Editing an antibody against a cupin domain protein

Target, a cupin domain-containing protein from Actinomycetes: MTIVVEFPPGDPGTPPHRHPGPAFGYVLEGEMVFELEGEPPRVLRAGDVFWEPGGDVIHYQDGNHRDDVPVKYTVTMFCDPDKPMLTLVEEDELARRASRRVPA

Starting binder, an antibody Fv: VH: EVQLQQSGAELVKPGASVKLSCTASGFSLTSYDAHWVKQRPEQGLEWIGRIRPYNGKTKYDPKFQGKATITADTSSNSAYLQLSSLTSEDTAVYYCSRSDSILNVLYWGQGTLVTVSA VL: DIQMTQSPSSLSASLGGKVTITCKASQDVYNFLAWYQHKPGKGPRLLIHYASTLEPGIPSRFSGSGSGRDYSFSISNLEPEDIATYYCLQLSYPYTFGGGTKLEIK

Here is the predicted structure of the unmutated complex.
């Protein structure tokens, strides 16, 4: 499955979530903030790629780094088509997992 | 049942401050952005700003900078709007709403009437 | 701020008719535009998001179109429950609403 994700200027993106399987991305336009649990957040620009393993790994940030232009990127995911693309992580689990985050 | 329950109507004097509350039930506010919107009598809707409760980051419409302060308390599952230095132009219904980044939709509370009168 | 100019400010139309409401943005909003219905005593109700995507449970007689700075919203086969005020909302920060359109059915 491949989708195109767009966020308007200033949008912080999806709240912390998980994907059911591996995902690969390519930034088409603008700048994306990308943060996985266990890695520092990064800013990705047009032409940059990213990958995430899915499963237990929390995807903390995927939003727009810029306040003046949209961000647009592709996500290609190898997943069961009958399962949701993502699941939000609840507050109590975010609290339990917070020490696994790596500062920028 | 997903609900945003807002605090009751307020009657306040000019120059005072007021703090409105919005409490989520049936979902955790940490997973969503909370927004505040103003509607003056017989006027349109004006977006005030939003907060992302899990990290406390805010954005405001510039014309509400210094007038409005948005906060959240994840332990009480609530967001707040504080309005300072009240004038008659602050008399309005104030709505809280949440955004759902998956569906990109807003879910609204019932509104809170604030009346500023001498 | 992105200014949204919504036209007309009020409408009167017949049952079964069709109305069209427009919003013009002061700059590109990249289809990040929604349409809301607002009735007295209730919070606004989402009808359409991303310029043209109909919200689940909303009748197909509601529609939206446009791109860039120019957006349109239409209601066909008008019904009595469509009496309301309608707003566009652009979703780039800071969010801004159109001025609203009061719809009456004669």
């Amino acid at each position: 499955m491949t989708i195109v994700v767009e966020f308007p200027p200033g949008d912080p993106g999806t709240p912390p979530h998980r994907h059911p399987g591996p995902a690969f991305g390519y930034v088409l336009e603008g700048e994306m903030v990308f943060e996985l649990e266990g890695e520092p957040p990064r800013v990705l620009r047009a032409g940059d790629v990213f990958w995430e393993p899915g499963g237990d790994v929390i995807h903390y940030q995927d939003g727009n780094h810029r306040d003046d232009v949209p961000v647009k990127y592709t996500v290609t995911m190898f997943c069961d088509p009958d399962k949701p693309m993502l699941t939000l992580v609840e507050e109590d689990e975010l609290a339990r997992r917070a020490s696994r985050r790596v500062p920028a | 049942e997903v609900q945003l329950q807002q605090s009751g109507a307020e009657l306040v004097k000019p120059g005072a401050s007021v703090k409105l509350s919005c409490t989520a039930s049936g979902f955790s506010l940490t997973s969503y952005d909370a927004h505040w919107v103003k509607q003056r009598p017989e006027q349109g809707l004006e977006w005030i700003g939003r907060i992302r409760p899990y990290n406390g980051k805010t954005k405001y419409d510039p014309k509400f900078q210094g007038k409005a302060t948005i906060t959240a308390d994840t332990s009480s599952n609530s967001a707040y709007l504080q309005l300072s230095s009240l004038t008659s132009e602050d008399t309005a219904v104030y709505y809280c709403s949440r955004s759902d980044s998956i569906l990109n939709v807003l879910y609204w509370g019932q509104g809170t009437l604030v009346t500023v009168s001498a | 701020d992105i200014q949204m100019t919504q036209s007309p400010s009020s409408l009167s139309a017949s049952l079964g008719g069709k109305v069209t409401i427009t919003c013009k943005a002061s700059q590109d909003v990249y289809n990040f535009l929604a349409w809301y219905q607002h009735k007295p005593g209730k919070g606004p109700r989402l009808l359409i998001h991303y310029a043209s995507t109909l919200e689940p449970g909303i009748p197909s007689r509601f529609s939206g179109s446009g791109s860039g700075r120019d957006y349109s919203f239409s209601i066909s086969n008008l019904e009595p429950e469509d009496i309301a005020t309608y707003y566009c909302l652009q979703l780039s920060y800071p969010y801004t609403f159109g001025g609203g359109t009061k719809l009456e059915i004669k």

The site is mostly loop, centered on the proline- and glycine-rich stretch from P8 to P16. It also includes strand residues E6 and F7, helix residues E91 and L94, and other loop residues such as D67, P70, L86 and L88. Antibody residues carry H: (heavy) or L: (light) and are numbered sequentially along each chain; target residues have no prefix.

None of these antibodies has been made or assayed, and every structure and outcome is computed. Each step edits the incumbent, the best design so far.

Step 1. H:R52 in CDR-H2 lies against P12 and hydrogen bonds to the backbone of P12 and G13, while H:I102 in CDR-H3 rests on L86. What does H:R52->Y + H:I102->V do?

Prediction: The variant scores far below the incumbent and has no reliable pose. Tyrosine probably cannot reproduce arginine's several bonds to backbone carbonyls, though the shorter valine may also cost contact.

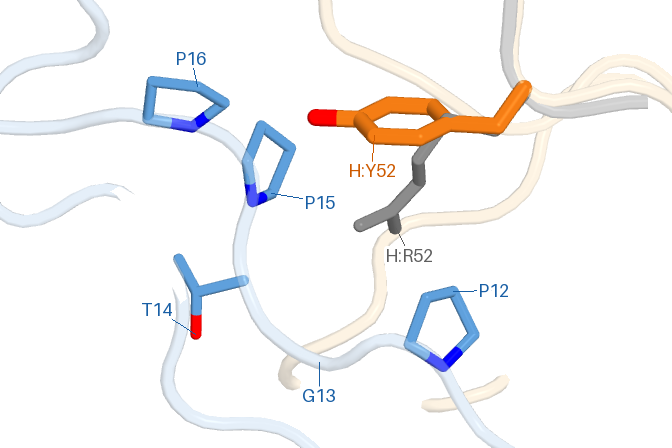
H:R52->Y beside P12, G13 and P15, with the old side chain gray, the new one orange and target residues blue. These views use one predicted model apiece and draw its polar contacts as dashes; only those that persist from model to model count as bonds in the text.

Step 2. H:D33 in CDR-H1 grazes P12, and L:Y93 in CDR-L3 covers G10 and D11. How does H:D33->N + L:Y93->K fare?

Prediction: It scores below the incumbent, with its placement uncertain. Lysine might seem a partner for D11, but losing a flat ring against the loop, or the charge on H:D33, may matter more.

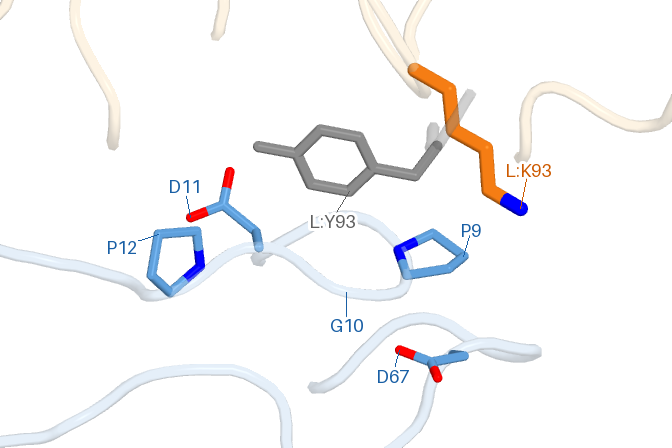
L:Y93->K with G10, D11 and P12.

Step 3. H:S31 in CDR-H1 brushes P15, L88, V89 and E90, and L:Y30 in CDR-L1 sits on P70. What follows from H:S31->Y + L:Y30->R?

Prediction: The pair lands far below the incumbent, and no dependable complex emerges. Tyrosine may crowd the serine's spot, and arginine gives up the ring-on-proline packing that aromatic residues do well.

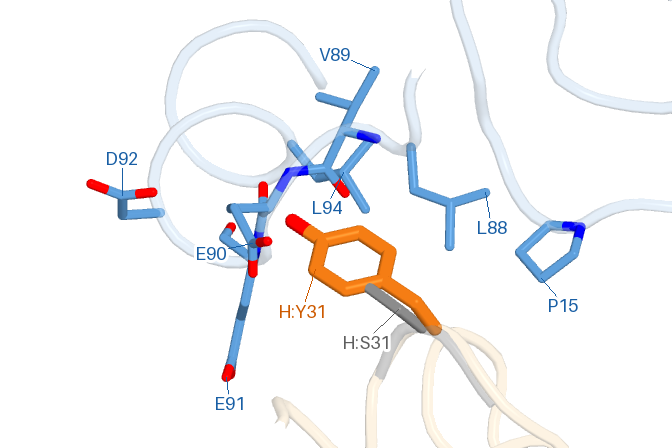
H:S31->Y near P15, L88 and E90, overlaid on the incumbent's pose.

Step 4. H:Y54 in CDR-H2 rests on P16, and L:S92 in CDR-L3 on P9. Where does H:Y54->I + L:S92->R land?

Prediction: Far below the incumbent, without a trustworthy pose. Isoleucine offers P16 no flat face, and arginine may be too long for the space beside P9.

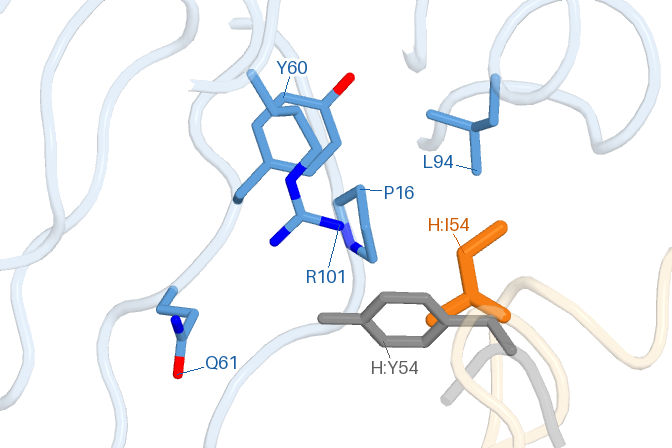
H:Y54->I with P16, Y60 and L94.

Step 5. The neighbors L:S92 and L:Y93 together meet P9, G10 and D11. What comes of L:S92->Y + L:Y93->H?

Prediction: This design scores far below the incumbent and cannot be placed with confidence. Bulk at L:92 is again a suspect, although the smaller, more polar ring at L:93 could contribute.

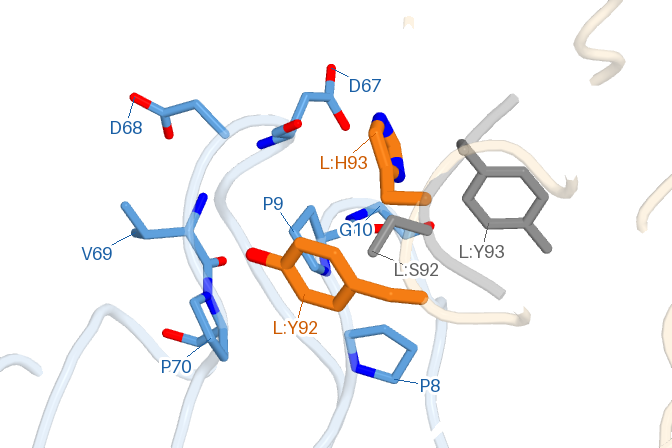
L:S92->Y + L:Y93->H near P8, P9 and G10, overlaid on the incumbent's pose.

Step 6. H:S31 has only light contacts around P15 and L88, while H:R52 bonds to the P12 and G13 backbone. How does H:S31->G + H:R52->N compare?

Prediction: Its score falls far below the incumbent's, and the pose is unresolved. Asparagine can donate hydrogen bonds but probably lacks the reach of arginine.

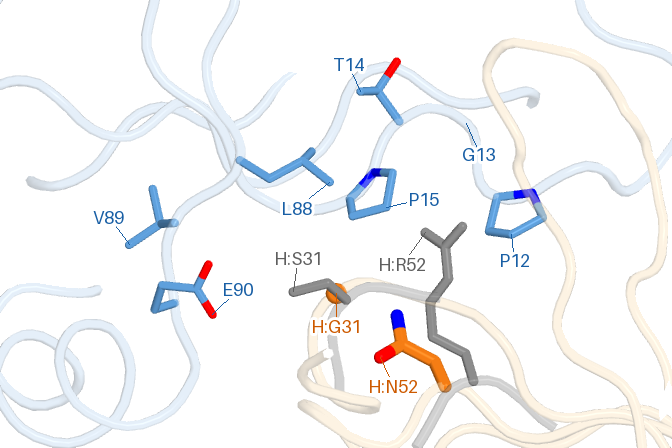
H:S31->G + H:R52->N with P12, G13, P15 and L88.

Step 7. H:S31 skims P15 and L88 to E90, and L:Y93 lies over G10 and D11. What about H:S31->G + L:Y93->F?

Prediction: The variant scores far above the incumbent and replaces it, so both edits carry forward. H:G31 still grazes P15 and L88, and L:F93 makes a backbone-to-backbone hydrogen bond with P9. Elsewhere, H:R50 gains a bond to the G10 backbone, H:R52 adds packing on P15, and H:Y54 reaches L94.

Trimming a side chain and a hydroxyl may let the antibody settle more snugly, though neither edit can be credited alone. Since glycine is acceptable here, H:R52->N becomes the likelier cause of the drop in step 6.

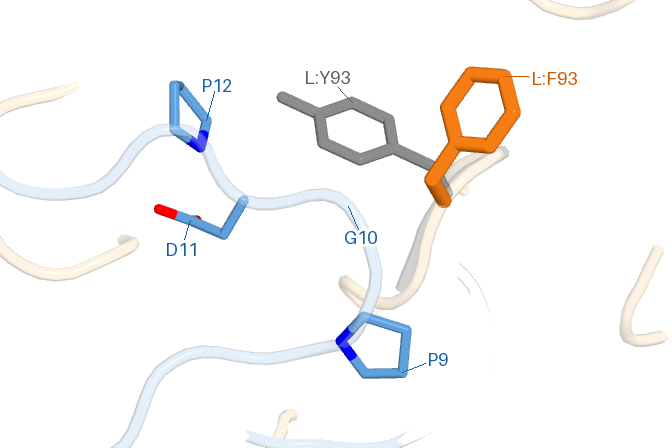
L:Y93->F with P9, G10 and D11.

Step 8. L:F32 in CDR-L1 lies across E6, F7 and P8, and L:Y50 in CDR-L2 hydrogen bonds to E6. What is the effect of L:F32->Y + L:Y50->K?

Prediction: The result is far below the incumbent. Yet L:Y32 hydrogen bonds to E6 while staying on F7 and P8, L:K50 forms a salt bridge with E6, and L:Y30 gains P9. These contacts do not explain the loss. One possibility is that the new polar groups pay more to shed water than their bonds return.

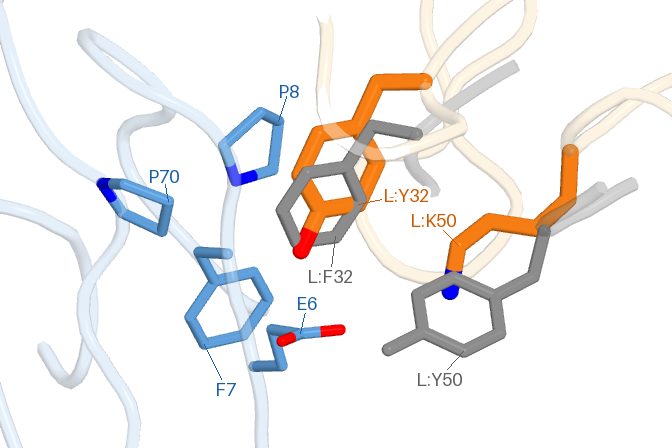
L:F32->Y + L:Y50->K with E6, F7 and P8.

Step 9. H:D33 just reaches P12, and H:K59 in CDR-H2 forms a salt bridge with D67. How does H:D33->W + H:K59->L do?

Prediction: It scores far below the incumbent, with no settled pose. Leucine cannot pair with the charge on D67, and tryptophan may be too large beside P12.

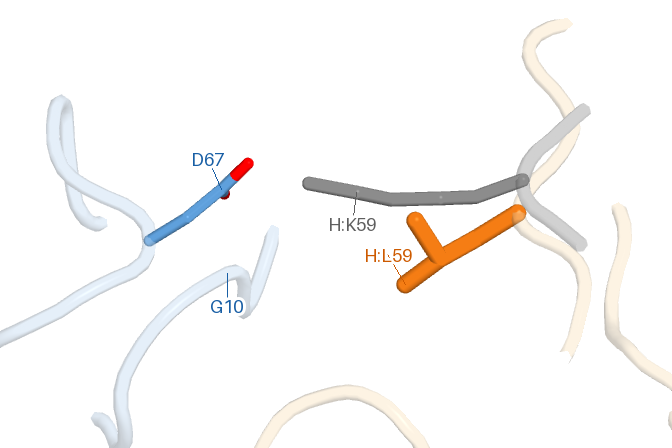
H:K59->L near G10 and D67, overlaid on the incumbent's pose.

Step 10. L:S92 sits against P9, and L:F93 bonds to the same proline through its backbone. What happens with L:S92->N + L:F93->V?

Prediction: The score drops far below the incumbent's, and the binding position is unclear. Valine has the same backbone groups, but its branching may alter the loop's shape; asparagine may also crowd P9.

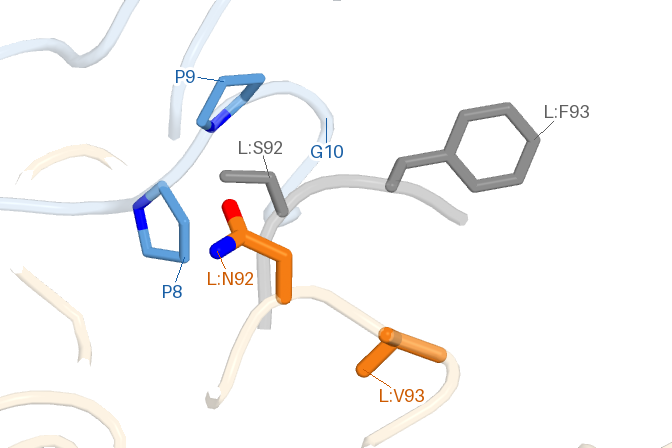
L:S92->N + L:F93->V with P8, P9 and G10.

Step 11. H:T30 in CDR-H1 both touches and hydrogen bonds to E91, while L:F93 has its backbone bond to P9. Where does H:T30->H + L:F93->L stand?

Prediction: Below the incumbent. H:H30 bonds to the backbone of V89 and E91 and presses on E90 and E91, H:Y54 gains P15, and L:Y30 gains P9. But L:L93 only skims P9 and G10, H:R50 loses both its G10 bond and its P12 packing, and H:R52 loses its P12 bond. The gains at the edge seem not to repay a looser hold on the central loop.

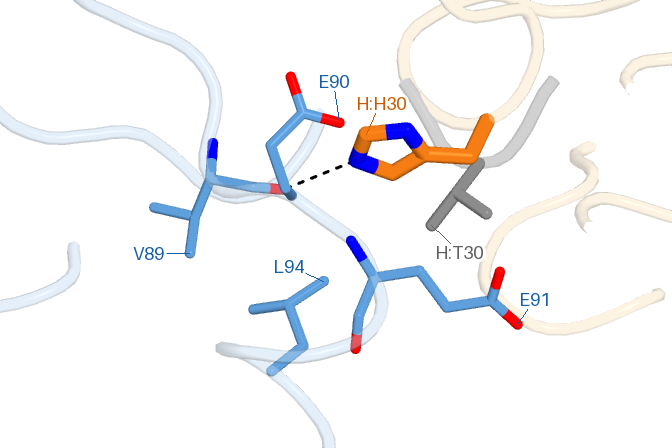
H:T30->H with V89, E90 and E91.

Step 12. H:K59 pairs with D67, and L:F32 spans E6, F7 and P8. What does H:K59->T + L:F32->W bring?

Prediction: The design scores far below the incumbent and yields no convincing pose. Threonine gives up the salt bridge, and the larger tryptophan may not fit where phenylalanine does.

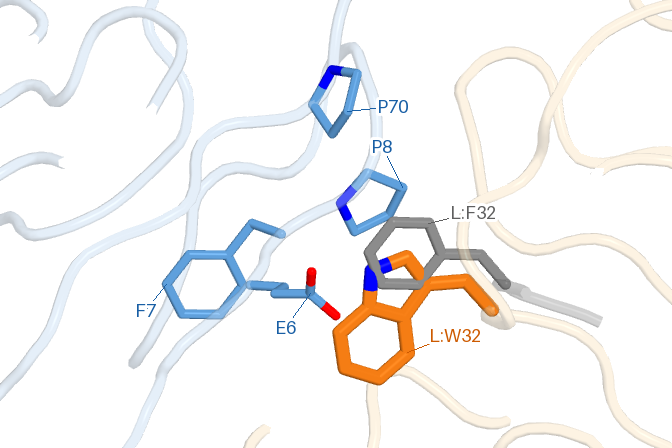
L:F32->W near E6, F7 and P8, overlaid on the incumbent's pose.

Step 13. H:Y32 in CDR-H1, which met L88 in the starting design, now has no consistent target contact, nor does H:N104 in CDR-H3. How does H:Y32->F + H:N104->Q fare?

Prediction: It scores above the incumbent and takes over, with both edits kept. H:F32 lightly touches P15, and H:Q104 packs against P8. Glutamine's extra methylene plausibly supplies the reach, though the two edits' shares cannot be separated.

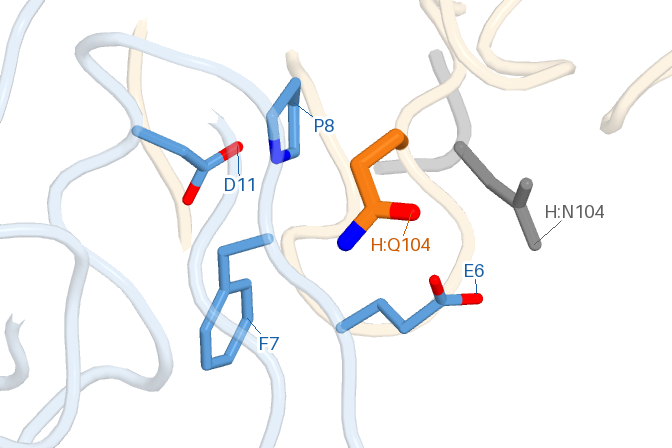
H:N104->Q with F7, P8 and D11.

Step 14. H:F32 grazes P15, and L:S92 still rests on P9. What results from H:F32->L + L:S92->E?

Prediction: A score far below the incumbent's, with the pose in doubt. Glutamate adds bulk beside P9 and negative charge near an acidic region, while leucine removes a ring that may support CDR-H1.

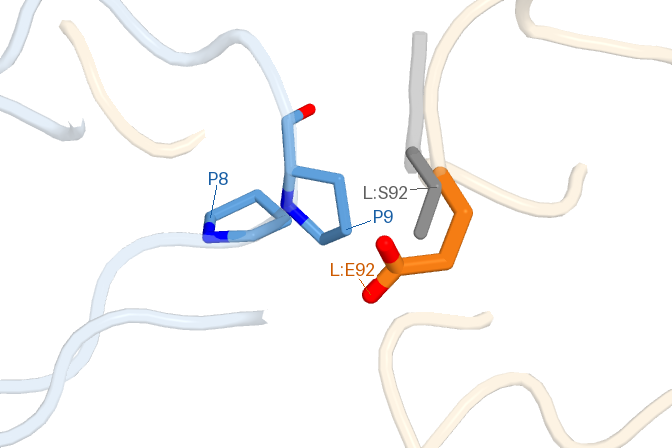
L:S92->E near P8 and P9, overlaid on the incumbent's pose.

Step 15. H:Y54 contacts both P16 and L94, and L:F93 keeps its backbone bond to P9. How does H:Y54->V + L:F93->S compare?

Prediction: This pair scores far below the incumbent and has no credible placement. Valine is probably too short to span P16 and L94, and serine removes a ring that may help seat CDR-L3.

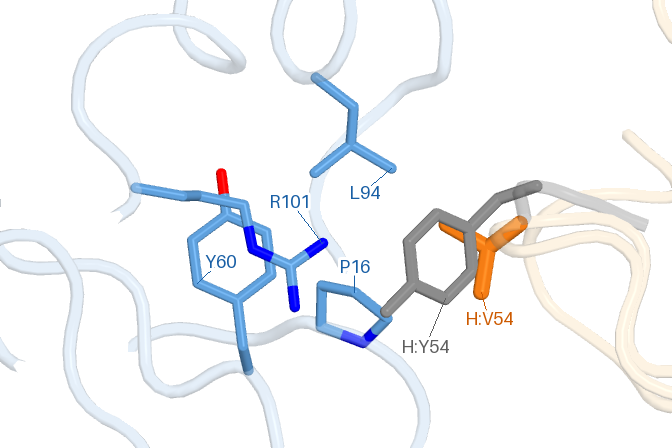
H:Y54->V near P16 and L94, overlaid on the incumbent's pose.

The best design overall comes from step 13 and carries H:S31->G + H:Y32->F + H:N104->Q + L:Y93->F. It scores far above the start, and its modelled interface is confident.

Final sequence: VH: EVQLQQSGAELVKPGASVKLSCTASGFSLTGFDAHWVKQRPEQGLEWIGRIRPYNGKTKYDPKFQGKATITADTSSNSAYLQLSSLTSEDTAVYYCSRSDSILQVLYWGQGTLVTVSA VL: DIQMTQSPSSLSASLGGKVTITCKASQDVYNFLAWYQHKPGKGPRLLIHYASTLEPGIPSRFSGSGSGRDYSFSISNLEPEDIATYYCLQLSFPYTFGGGTKLEIK

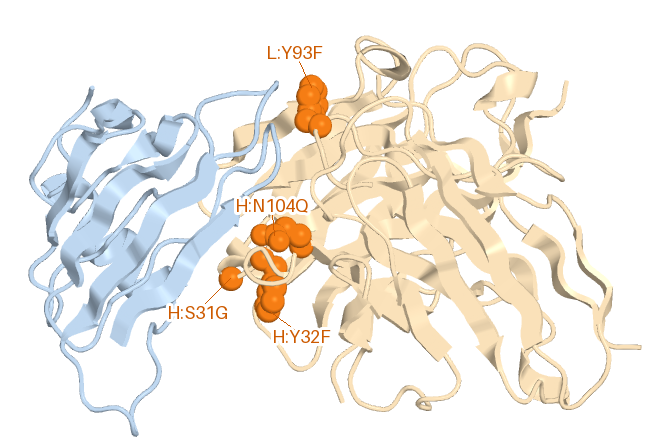
The whole final complex, with the target pale blue, the binder pale orange and side chains that differ from the start as orange spheres.

What does this target want from a binder? The predictions favor hydrogen bonds to the backbone of its central loop: H:R50 to G10, H:R52 to P12 and G13, H:S101 to G13, and the L:F93 backbone to P9. They favor aromatic rings on its prolines, with H:Y54 on P16, L:Y30 on P70 and L:F32 on P8, where H:Q104 also packs. Around the rim, the acidic residues have polar partners: H:K59 for D67, L:Y50 for E6 and framework residue H:T74 for E91, which H:T30 also touches.

The favored design keeps H:31 and L:92 small and has phenylalanine at H:32 and L:93. The predictions argue against enlarging L:S92 or L:F32, replacing H:R52 or H:K59, swapping the rings at H:54 and L:93 for non-aromatic side chains, and adding edge contacts at the central loop's expense. Because every step pairs two edits, these preferences are inferences about each position.